The target was the toxin CcdB: MARFDYYAMPDGSGFWVDCQTELMEHYATRFVAPLVPSEDAPKPSATPLNPRFEIAGRDYELLTQFAGTIPVSELGRPVGTLESQRYAIINALDFLISGV

The starting antibody Fv, numbered sequentially along each chain: VH: QVQLVQSGAEVKKPGASVKVSCKASGYSFTGYAMHWVRQAPGQGLEWMGEIFPAMGLTNYNEKFNTRVTMTRDTSTSTVYMELSSLRSEDTAVYYCVLLIQGEDGELKSYWGQGTTVTVSS VL: DIQLTQSPSFLSASVGDRVTITCSASTSISKLEWYQQKPGKAPKLLIYTVSNLQSGVPSRFSGSGSGTEFTLTISSLQPEDFATYYCHQHTFLGATFGQGTKLEIK

The predicted pose of the binder on its target:
Amino acid sequence: MARFDYYAMPDGSGFWVDCQTELMEHYATRFVAPLVPSEDAPKPSATPLNPRFEIAGRDYELLTQFAGTIPVSELGRPVGTLESQRYAIINALDFLISGV
Amino acid sequence: QVQLVQSGAEVKKPGASVKVSCKASGYSFTGYAMHWVRQAPGQGLEWMGEIFPAMGLTNYNEKFNTRVTMTRDTSTSTVYMELSSLRSEDTAVYYCVLLIQGEDGELKSYWGQGTTVTVSS
Amino acid sequence: DIQLTQSPSFLSASVGDRVTITCSASTSISKLEWYQQKPGKAPKLLIYTVSNLQSGVPSRFSGSGSGTEFTLTISSLQPEDFATYYCHQHTFLGATFGQGTKLEIK
């Protein structure tokens, strides 16, 4: 597993995005944020808190304010990665934590 | 095989609280949100809320937000739904419900047997 | 919150009839489920993600729609199909049921 990999939620409602540094890869949990279809996201969205990403032709929104931890054993196999978009995710987390 | 086993029927007075349990087995308990749905006699299905057992995150239907509390015990693979300040209109069958999308993409839904809660003076 | 409104609330039909039930969402949604419920029993999932039949569901059931408008169709009604039908949606933020459509024998 790698930082910014994403994993299918078991009920098909979206993905979990792994936001935890690889320096802490040995921990039993990962810090994740939900990534949901943009039409399912709560309104209003806030930049930079809720960045949007296109996956397989569909728009998704990161719900940074719902971030939390999940045991590594619950994530399964990654579906893909948002590593190329890492700065948007990092900025969203920084905004949540510090407001900047 | 997935099984959801709920606690038994309850009779309560108005103003009391009820706590219904749902013991889960046959899947990875912490990986799946558990929903609660109720149905009053002769009425439709009403979604009450959900809990994500891994992190304890809850989402409640606004109608119940001030009266409902959902909790879990990961050591017993059990979720709980507590409804306070009961009224006669809270008389219903309460279900725990699990949605699982399999590797083939098929969505499956699993329902507990239901718990009848009767609120009467 | 997403609201689902079914039409009609009650439907009377004969064995062999073609039946259509509609579900209207208050905002555009990408997924919709259809459930069947018989008296005294928990609901049974028939259709997931708008149009996919659950395993073991007869092919006379079909679902269609997009955006805010969705339909459940029974092509040739059978005696065991007299039940109450609910549309349902779920997202990470929660779920909603339609109010139900009771399908009665004429």
């Amino acid at each position: 597993m790698a930082r910014f990999d994403y994993y299918a939620m078991p009920d098909g409602s979206g993905f979990w995005v792994d936001c935890q540094t690889e320096l802490m890869e040995h921990y039993a949990t990962r810090f994740v944020a939900p990534l949901v279809p943009s039409e399912d996201a709560p309104k209003p969205s806030a930049t930079p808190l809720n960045p949007r990403f296109e996956i397989a032709g569909r728009d998704y929104e990161l719900l940074t304010q719902f971030a939390g931890t999940i045991p590594v054993s619950e994530l399964g196999r990654p579906v893909g990665t948002l590593e190329s978009q890492r700065y948007a995710i990092i900025n969203a987390l920084d905004f949540l934590i510090s407001g900047v | 095989q997935v099984q959801l086993v709920q606690s038994g029927a309850e009779v309560k007075k108005p103003g009391a609280s009820v706590k219904v349990s749902c013991k889960a087995s046959g899947y990875s308990f912490t990986g799946y949100a558990m929903h609660w749905v109720r149905q009053a006699p002769g009425q439709g299905l009403e979604w009450m809320g959900e809990i994500f057992p891994a992190m304890g995150l809850t989402n409640y239907n606004e109608k119940f937000n001030t009266r409902v509390t959902m909790t879990r015990d990961t050591s017993t693979s059990t979720v709980y739904m507590e409804l306070s300040s009961l009224r006669s209109e809270d008389t219903a069958v309460y279900y725990c419900v699990l949605l699982i999308q399999g590797e083939d993409g098929e969505l499956k839904s699993y329902w507990g047997q239901g718990t009848t809660v009767t609120v009467s003076s | 919150d997403i609201q689902l409104t079914q039409s009609p609330s009650f439907l009377s039909a004969s064995v062999g009839d073609r039946v259509t039930i509609t579900c209207s969402a208050s905002t555009s949604i990408s997924k919709l489920e259809w459930y069947q419920q018989k008296p005294g029993k928990a609901p049974k999932l028939l259709i997931y993600t708008v149009s996919n039949l659950q395993s073991g569901v007869p092919s006379r059931f079909s679902g269609s729609g997009s955006g805010t408008e969705f339909t459940l169709t029974i092509s040739s009604l059978q005696p065991e199909d007299f039940a109450t039908y609910y549309c349902h949606q779920h997202t990470f933020l929660g779920a909603t049921f339609g109010q139900g459509t009771k399908l009665e024998i004429k």

All structures and effects on binding were computed, and none was measured.

The first design combined light S28I and light L93E, and it scored below the starting sequence. Light Ser28 had only grazed target Glu39, whereas light Leu93 had rested against target Pro42 and Phe66. The variant could not be placed reliably, but a carboxylate would plausibly suit that nonpolar patch less well than leucine.

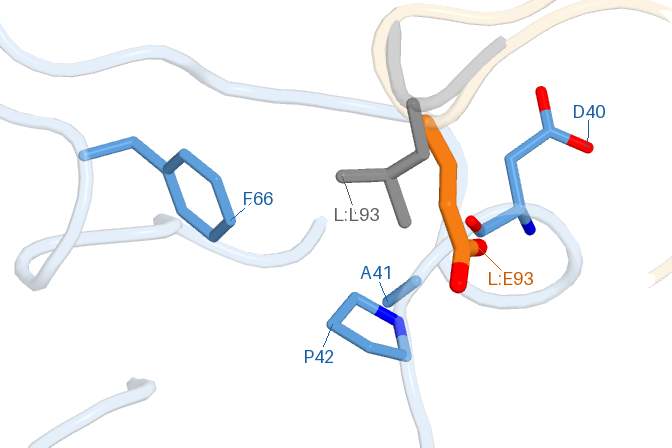
Light L93E overlaid on the parent pose, with the old side chain in gray, the new one in orange, and target Asp40, Ala41, Pro42 and Phe66 in blue. Dashes in these pictures mark polar contacts in a single prediction; the text follows the consensus of the predictions, so the two can differ.

Heavy S28A, heavy L99P and light S30G together were disfavored by the calculation. The serines had formed hydrogen bonds, heavy Ser28 to target Glu74 and light Ser30 to target Arg58, while heavy Leu99 had just reached target Asp11. With no dependable model of the new complex, the missing hydroxyls and a proline-strained CDR-H3 were only possible causes.

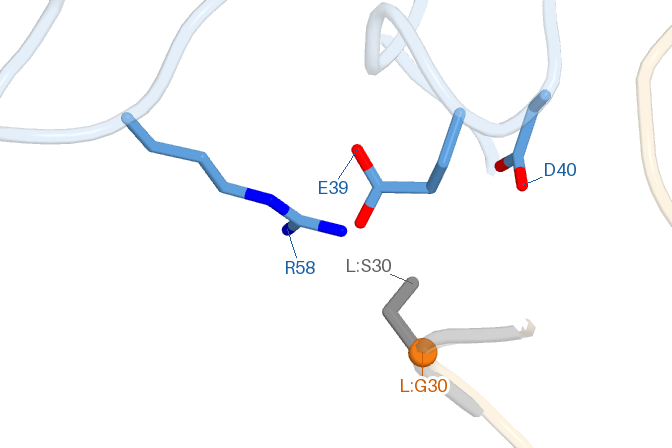
Light S30G overlaid on the parent pose, near target Glu39, Asp40 and Arg58.

With heavy G31P and light S28T, the design scored below the starting sequence. Heavy Gly31 had hydrogen-bonded to target Glu74 through its backbone, and light Ser28 had been peripheral. Proline lacks an amide hydrogen and restricts the backbone, so it may have disrupted that bond, although the pose was too uncertain to tell.

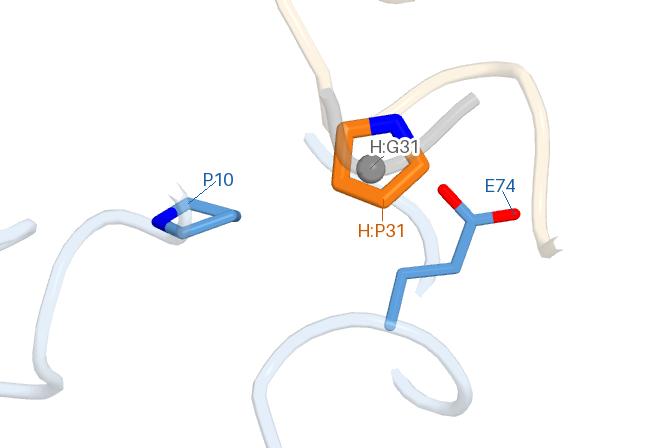
Heavy G31P beside target Pro10 and Glu74.

Light I29R and light S30R came next, and the modelled interface improved greatly. Light Ile29 had made no lasting contact, but its replacement formed a salt bridge with target Asp40. Light Arg30 gave up the serine's hydrogen bond to target Arg58, lay against that residue and paired with target Glu39. The salt bridges apparently outweighed the repulsion between the neighboring arginines. This design became the parent sequence.

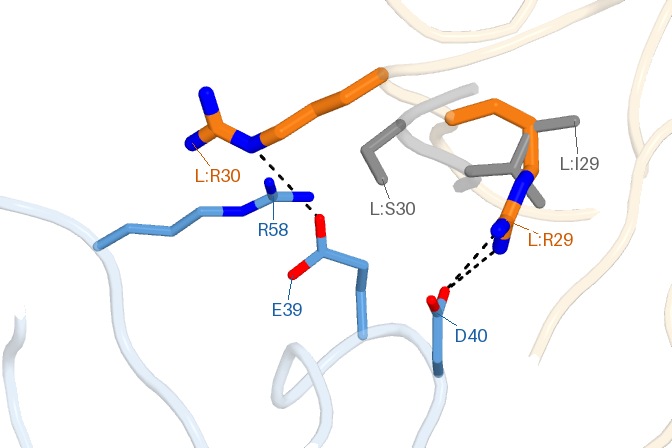
Light I29R and S30R with target Glu39, Asp40 and Arg58.

A design adding heavy T30R, heavy I100R and light K31R scored above the parent sequence. Light Arg31 kept the lysine's hydrogen bond to the backbone of target Gly12, pressed against that residue and also bonded to the backbone of target Asp11, as a guanidinium group's multiple donors allow. Heavy Arg30 traded a hydrogen bond to target Glu74 for contact with target Pro71. Heavy position 100 stayed marginal, and heavy Met55 left target Gly68. All three mutations were carried forward, their separate contributions unresolved.

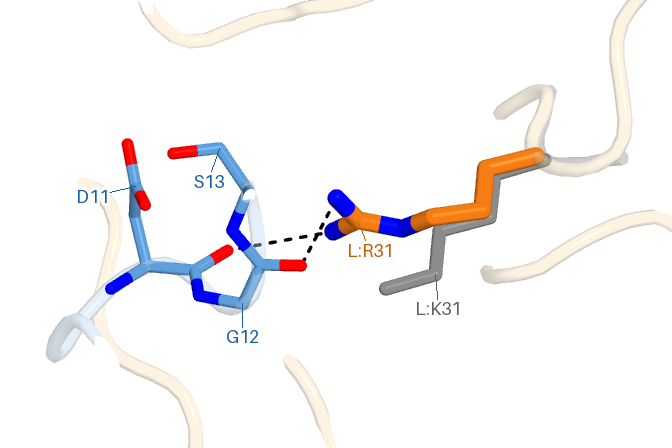
Light K31R alongside target Asp11, Gly12 and Ser13.

The pairing of heavy A54Q with light L93R was strongly disfavored. Heavy Ala54 had sat at the edge of target Thr69, Ile70 and Pro71, and light Leu93 had covered target Pro42 and Phe66. No trustworthy pose emerged. Both charges at light 93 had now accompanied a decline, suggesting a nonpolar preference, though neither was tested alone.

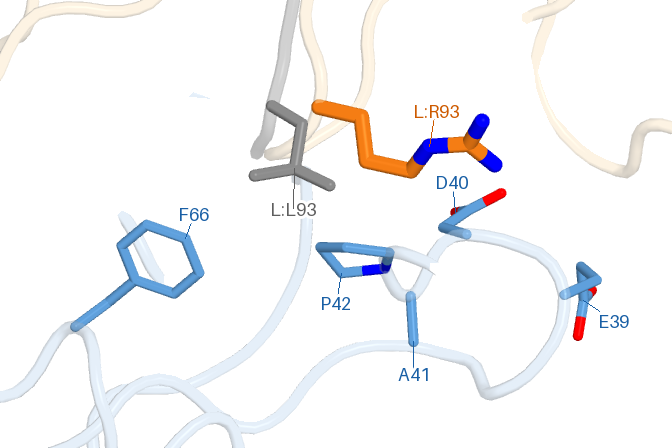
Light L93R with target Glu39 through Pro42, and Phe66.

Heavy L57M, made on its own, scored about level with the parent sequence. Methionine leaned on target Phe66 as leucine had, so either flexible hydrophobic side chain seemed adequate. Leucine was retained.

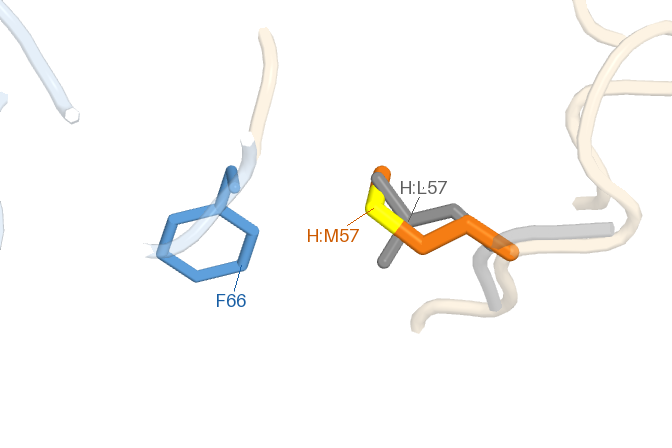
Heavy L57M next to target Phe66.

When light R29I was combined with light L93F, the modelled interface deteriorated sharply. The reversion removed the salt bridge to target Asp40. Light Phe93 kept the contacts with target Pro42 and Phe66 and added Leu63, while heavy Met55 regained target Gly68 and heavy Gln101 exchanged contact with target Asp11 for a bond to the Gly12 backbone. The lost salt bridge was a likely cause, but a cost from the bulkier ring could not be excluded.

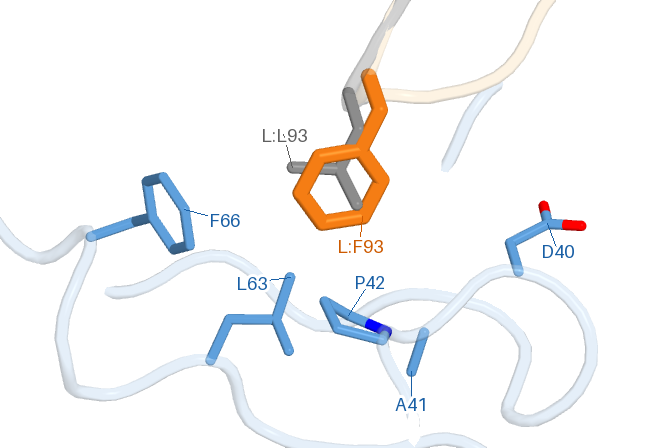
Light L93F among target Asp40, Pro42, Leu63 and Phe66.

Heavy S28T with light H90R scored below the parent sequence. Despite retaining a hydroxyl, heavy Thr28 lost the hydrogen bond to target Glu74. Light Arg90 still bonded to the backbone of target Asp11 but lacked the histidine's close fit against it. Light Arg31 also lost its bond to target Asp11 and its packing against Gly12, perhaps because the two arginines competed for the same loop.

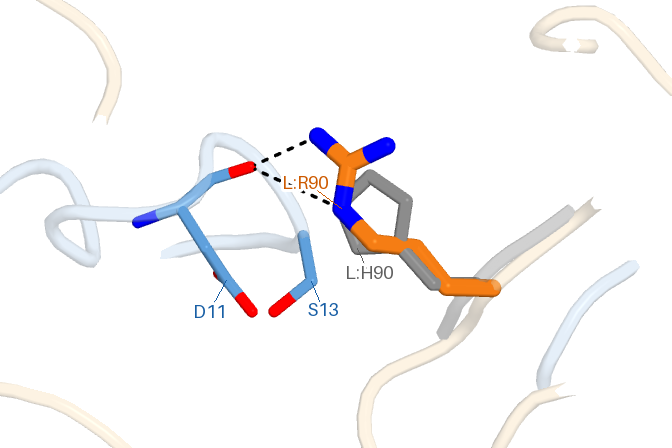
Light H90R near target Asp11 and Ser13.

The single mutation heavy Y32N was favored by the calculation. Asparagine lay against target Pro10 just as tyrosine had, and light Arg31 lost its packing against target Gly12, so the contacts did not explain the gain. Heavy Asn32 entered the parent sequence.

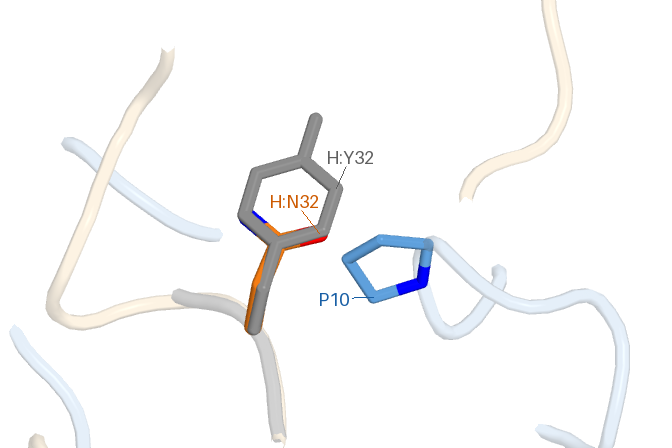
Heavy Y32N beside target Pro10.

After heavy N32R and heavy R100A were introduced, the modelled interface deteriorated. Heavy position 32 still met target Pro10, heavy position 100 remained on the fringe, and light Arg31 settled back against target Gly12. These small shifts offered no clear reason for the decline.

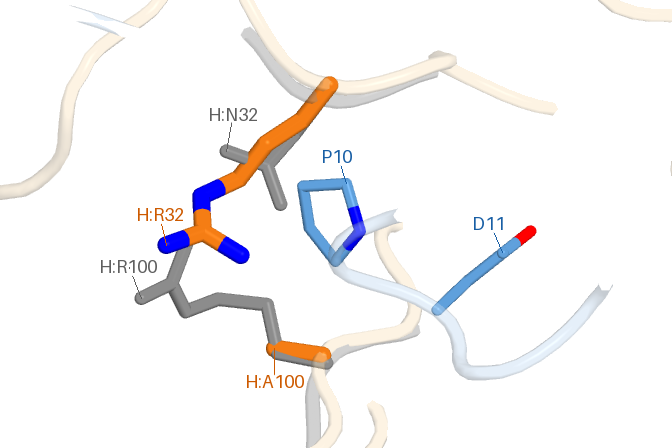
Heavy N32R and R100A with target Pro10 and Asp11.

Heavy A33F plus heavy Q101L scored above the parent sequence. Heavy Leu101 preserved the backbone-to-backbone hydrogen bond with target Pro10 and shifted its packing from target Asp11 to Gly12. Heavy Phe33 only brushed target Asp11, but heavy Phe52 now engaged target Trp16 and Ile70, and heavy Met55 reached target Gly68. The new ring may therefore have acted indirectly, by supporting CDR-H2. Both mutations were kept.

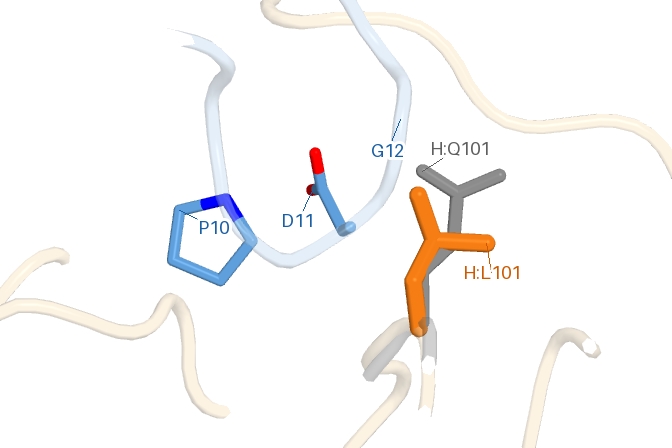
Heavy Q101L alongside target Pro10, Asp11 and Gly12.

The design carrying heavy A54L, heavy L99I and light R29L was disfavored. Heavy Leu54 gained contact with target Ile70 and Pro71, but heavy Phe52 and Arg30 lost those respective partners, and heavy Gly31 lost its bond to target Glu74. Heavy position 99 changed little. Light Leu29 could not replace the salt bridge to target Asp40, and new contacts from light Arg30 to target Pro37, Asp59 and Tyr60 apparently did not make up for these losses.

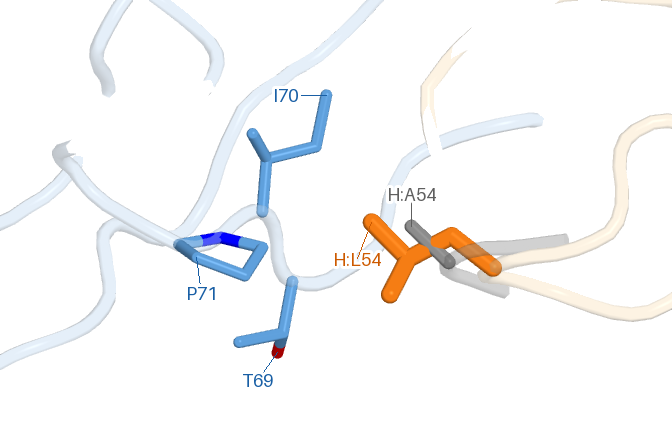
Heavy A54L with target Thr69, Ile70 and Pro71.

With heavy A54E and light L93G, the modelled interface deteriorated. Heavy Glu54 met target Pro71 more fully than alanine had, but glycine gave up the leucine's contacts with target Pro42 and Phe66. Light Phe92 picked up target Leu63, while light Arg30 eased away from target Glu39. Lost nonpolar coverage at light 93 was a reasonable explanation, though the glutamate may also have contributed.

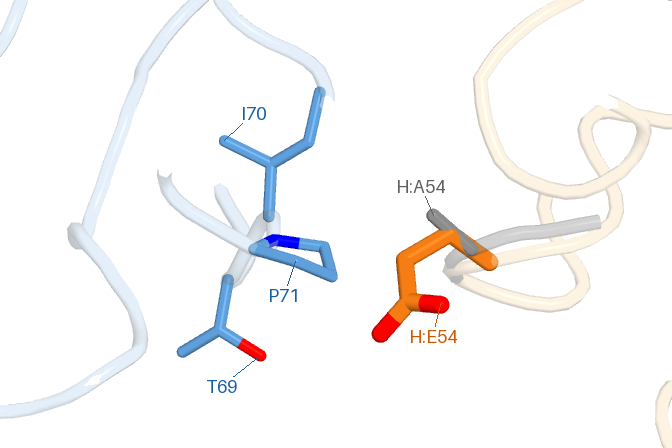
Heavy A54E near target Thr69, Ile70 and Pro71.

Heavy G31D, heavy F33H and light R31K jointly scored below the parent sequence. Heavy Asp31 lost the glycine's backbone bond to target Glu74 and set a negative charge beside it, probably causing repulsion. Heavy His33 stayed peripheral, and light Lys31 bonded to the backbone of target Gly12, which the arginine by then only skimmed. Heavy Met55 gained target Ile70, but packing was lost between heavy Asn32 and target Pro10, and between light His90 and target Asp11.

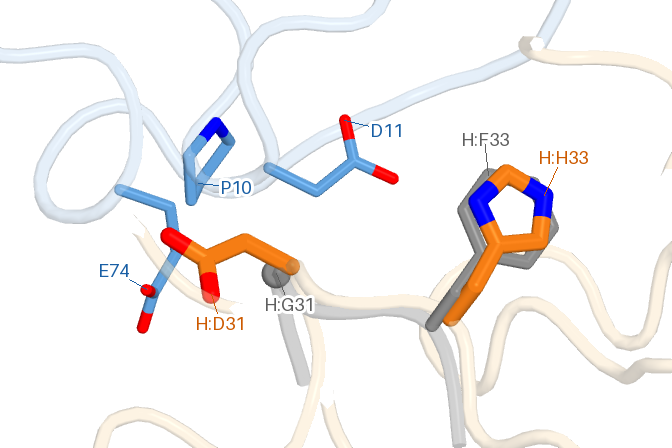
Heavy G31D and F33H with target Pro10, Asp11 and Glu74.

The combination of heavy S28R, light R31P and light F92Y was heavily disfavored by the calculation. Heavy Arg28 bonded to the backbone of target Ser73 instead of Glu74, and light Pro31 made no persistent contact. Light Tyr92 kept the phenylalanine's partners and added target Leu63, but brought a hydroxyl into nonpolar surroundings. Light Arg30 lost its salt bridge to target Glu39, possibly because the adjacent proline reshaped CDR-L1, and heavy Leu57 parted from target Phe66.

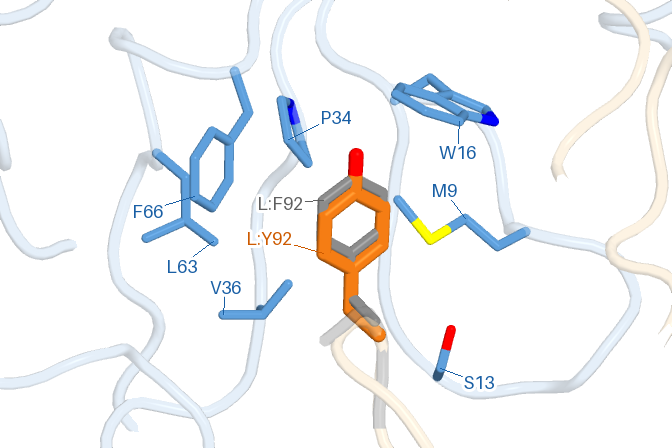
Light F92Y among target Met9, Trp16, Pro34, Val36, Leu63 and Phe66.

Light F92I alone scored far below the parent sequence. Isoleucine still touched target Met9, Pro34 and Val36 but no longer reached Trp16 or Phe66. Heavy Leu57 also lost target Phe66, and light Arg30 lost its packing against target Glu39. Hydrophobicity by itself seemed insufficient here without the reach and flat face of the ring.

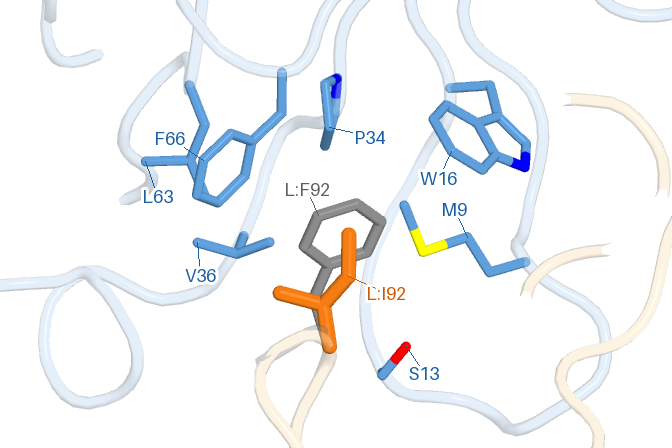
Light F92I among target Met9, Trp16, Pro34, Val36, Leu63 and Phe66.

The best design overall carried heavy T30R, Y32N, A33F, I100R and Q101L with light I29R, S30R and K31R. It scored far above the starting sequence, and its interface was modelled with confidence.

Its sequence was: VH: QVQLVQSGAEVKKPGASVKVSCKASGYSFRGNFMHWVRQAPGQGLEWMGEIFPAMGLTNYNEKFNTRVTMTRDTSTSTVYMELSSLRSEDTAVYYCVLLRLGEDGELKSYWGQGTTVTVSS VL: DIQLTQSPSFLSASVGDRVTITCSASTSRRRLEWYQQKPGKAPKLLIYTVSNLQSGVPSRFSGSGSGTEFTLTISSLQPEDFATYYCHQHTFLGATFGQGTKLEIK

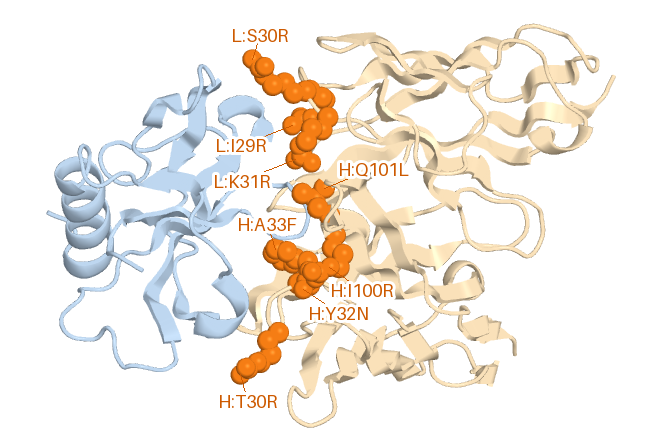
The whole final complex, with the target in pale blue, the binder in pale orange and the side chains that differ from the start as orange spheres.

Against CcdB, the predictions favored a hydrophobic center bordered by charged and hydrogen-bonding groups. Light Phe92 occupied the patch formed by target Met9, Trp16, Pro34, Val36 and Phe66. Light Leu93, heavy Phe52, heavy Met55 and either leucine or methionine at heavy 57 extended that nonpolar surface. Arginines at light 29 and 30, facing target Asp40 and Glu39, together gave the largest predicted gain. The target loop from Pro10 to Gly12 was held by light His90, the backbone of heavy Leu101 and heavy Asn32, which was preferred to tyrosine. Target Glu74 was met by the small residues heavy Ser28 and Gly31.

The clearest thing to avoid was replacing the ring at light 92 with isoleucine. On the weaker evidence of combined mutations, the predictions also disfavored hydrophobic residues at light 29, charge, glycine or phenylalanine at light 93, proline or aspartate at heavy 31, replacement of heavy Ser28, and larger side chains at heavy 54. Added contacts did not reliably help when existing salt bridges or hydrogen bonds were lost alongside them.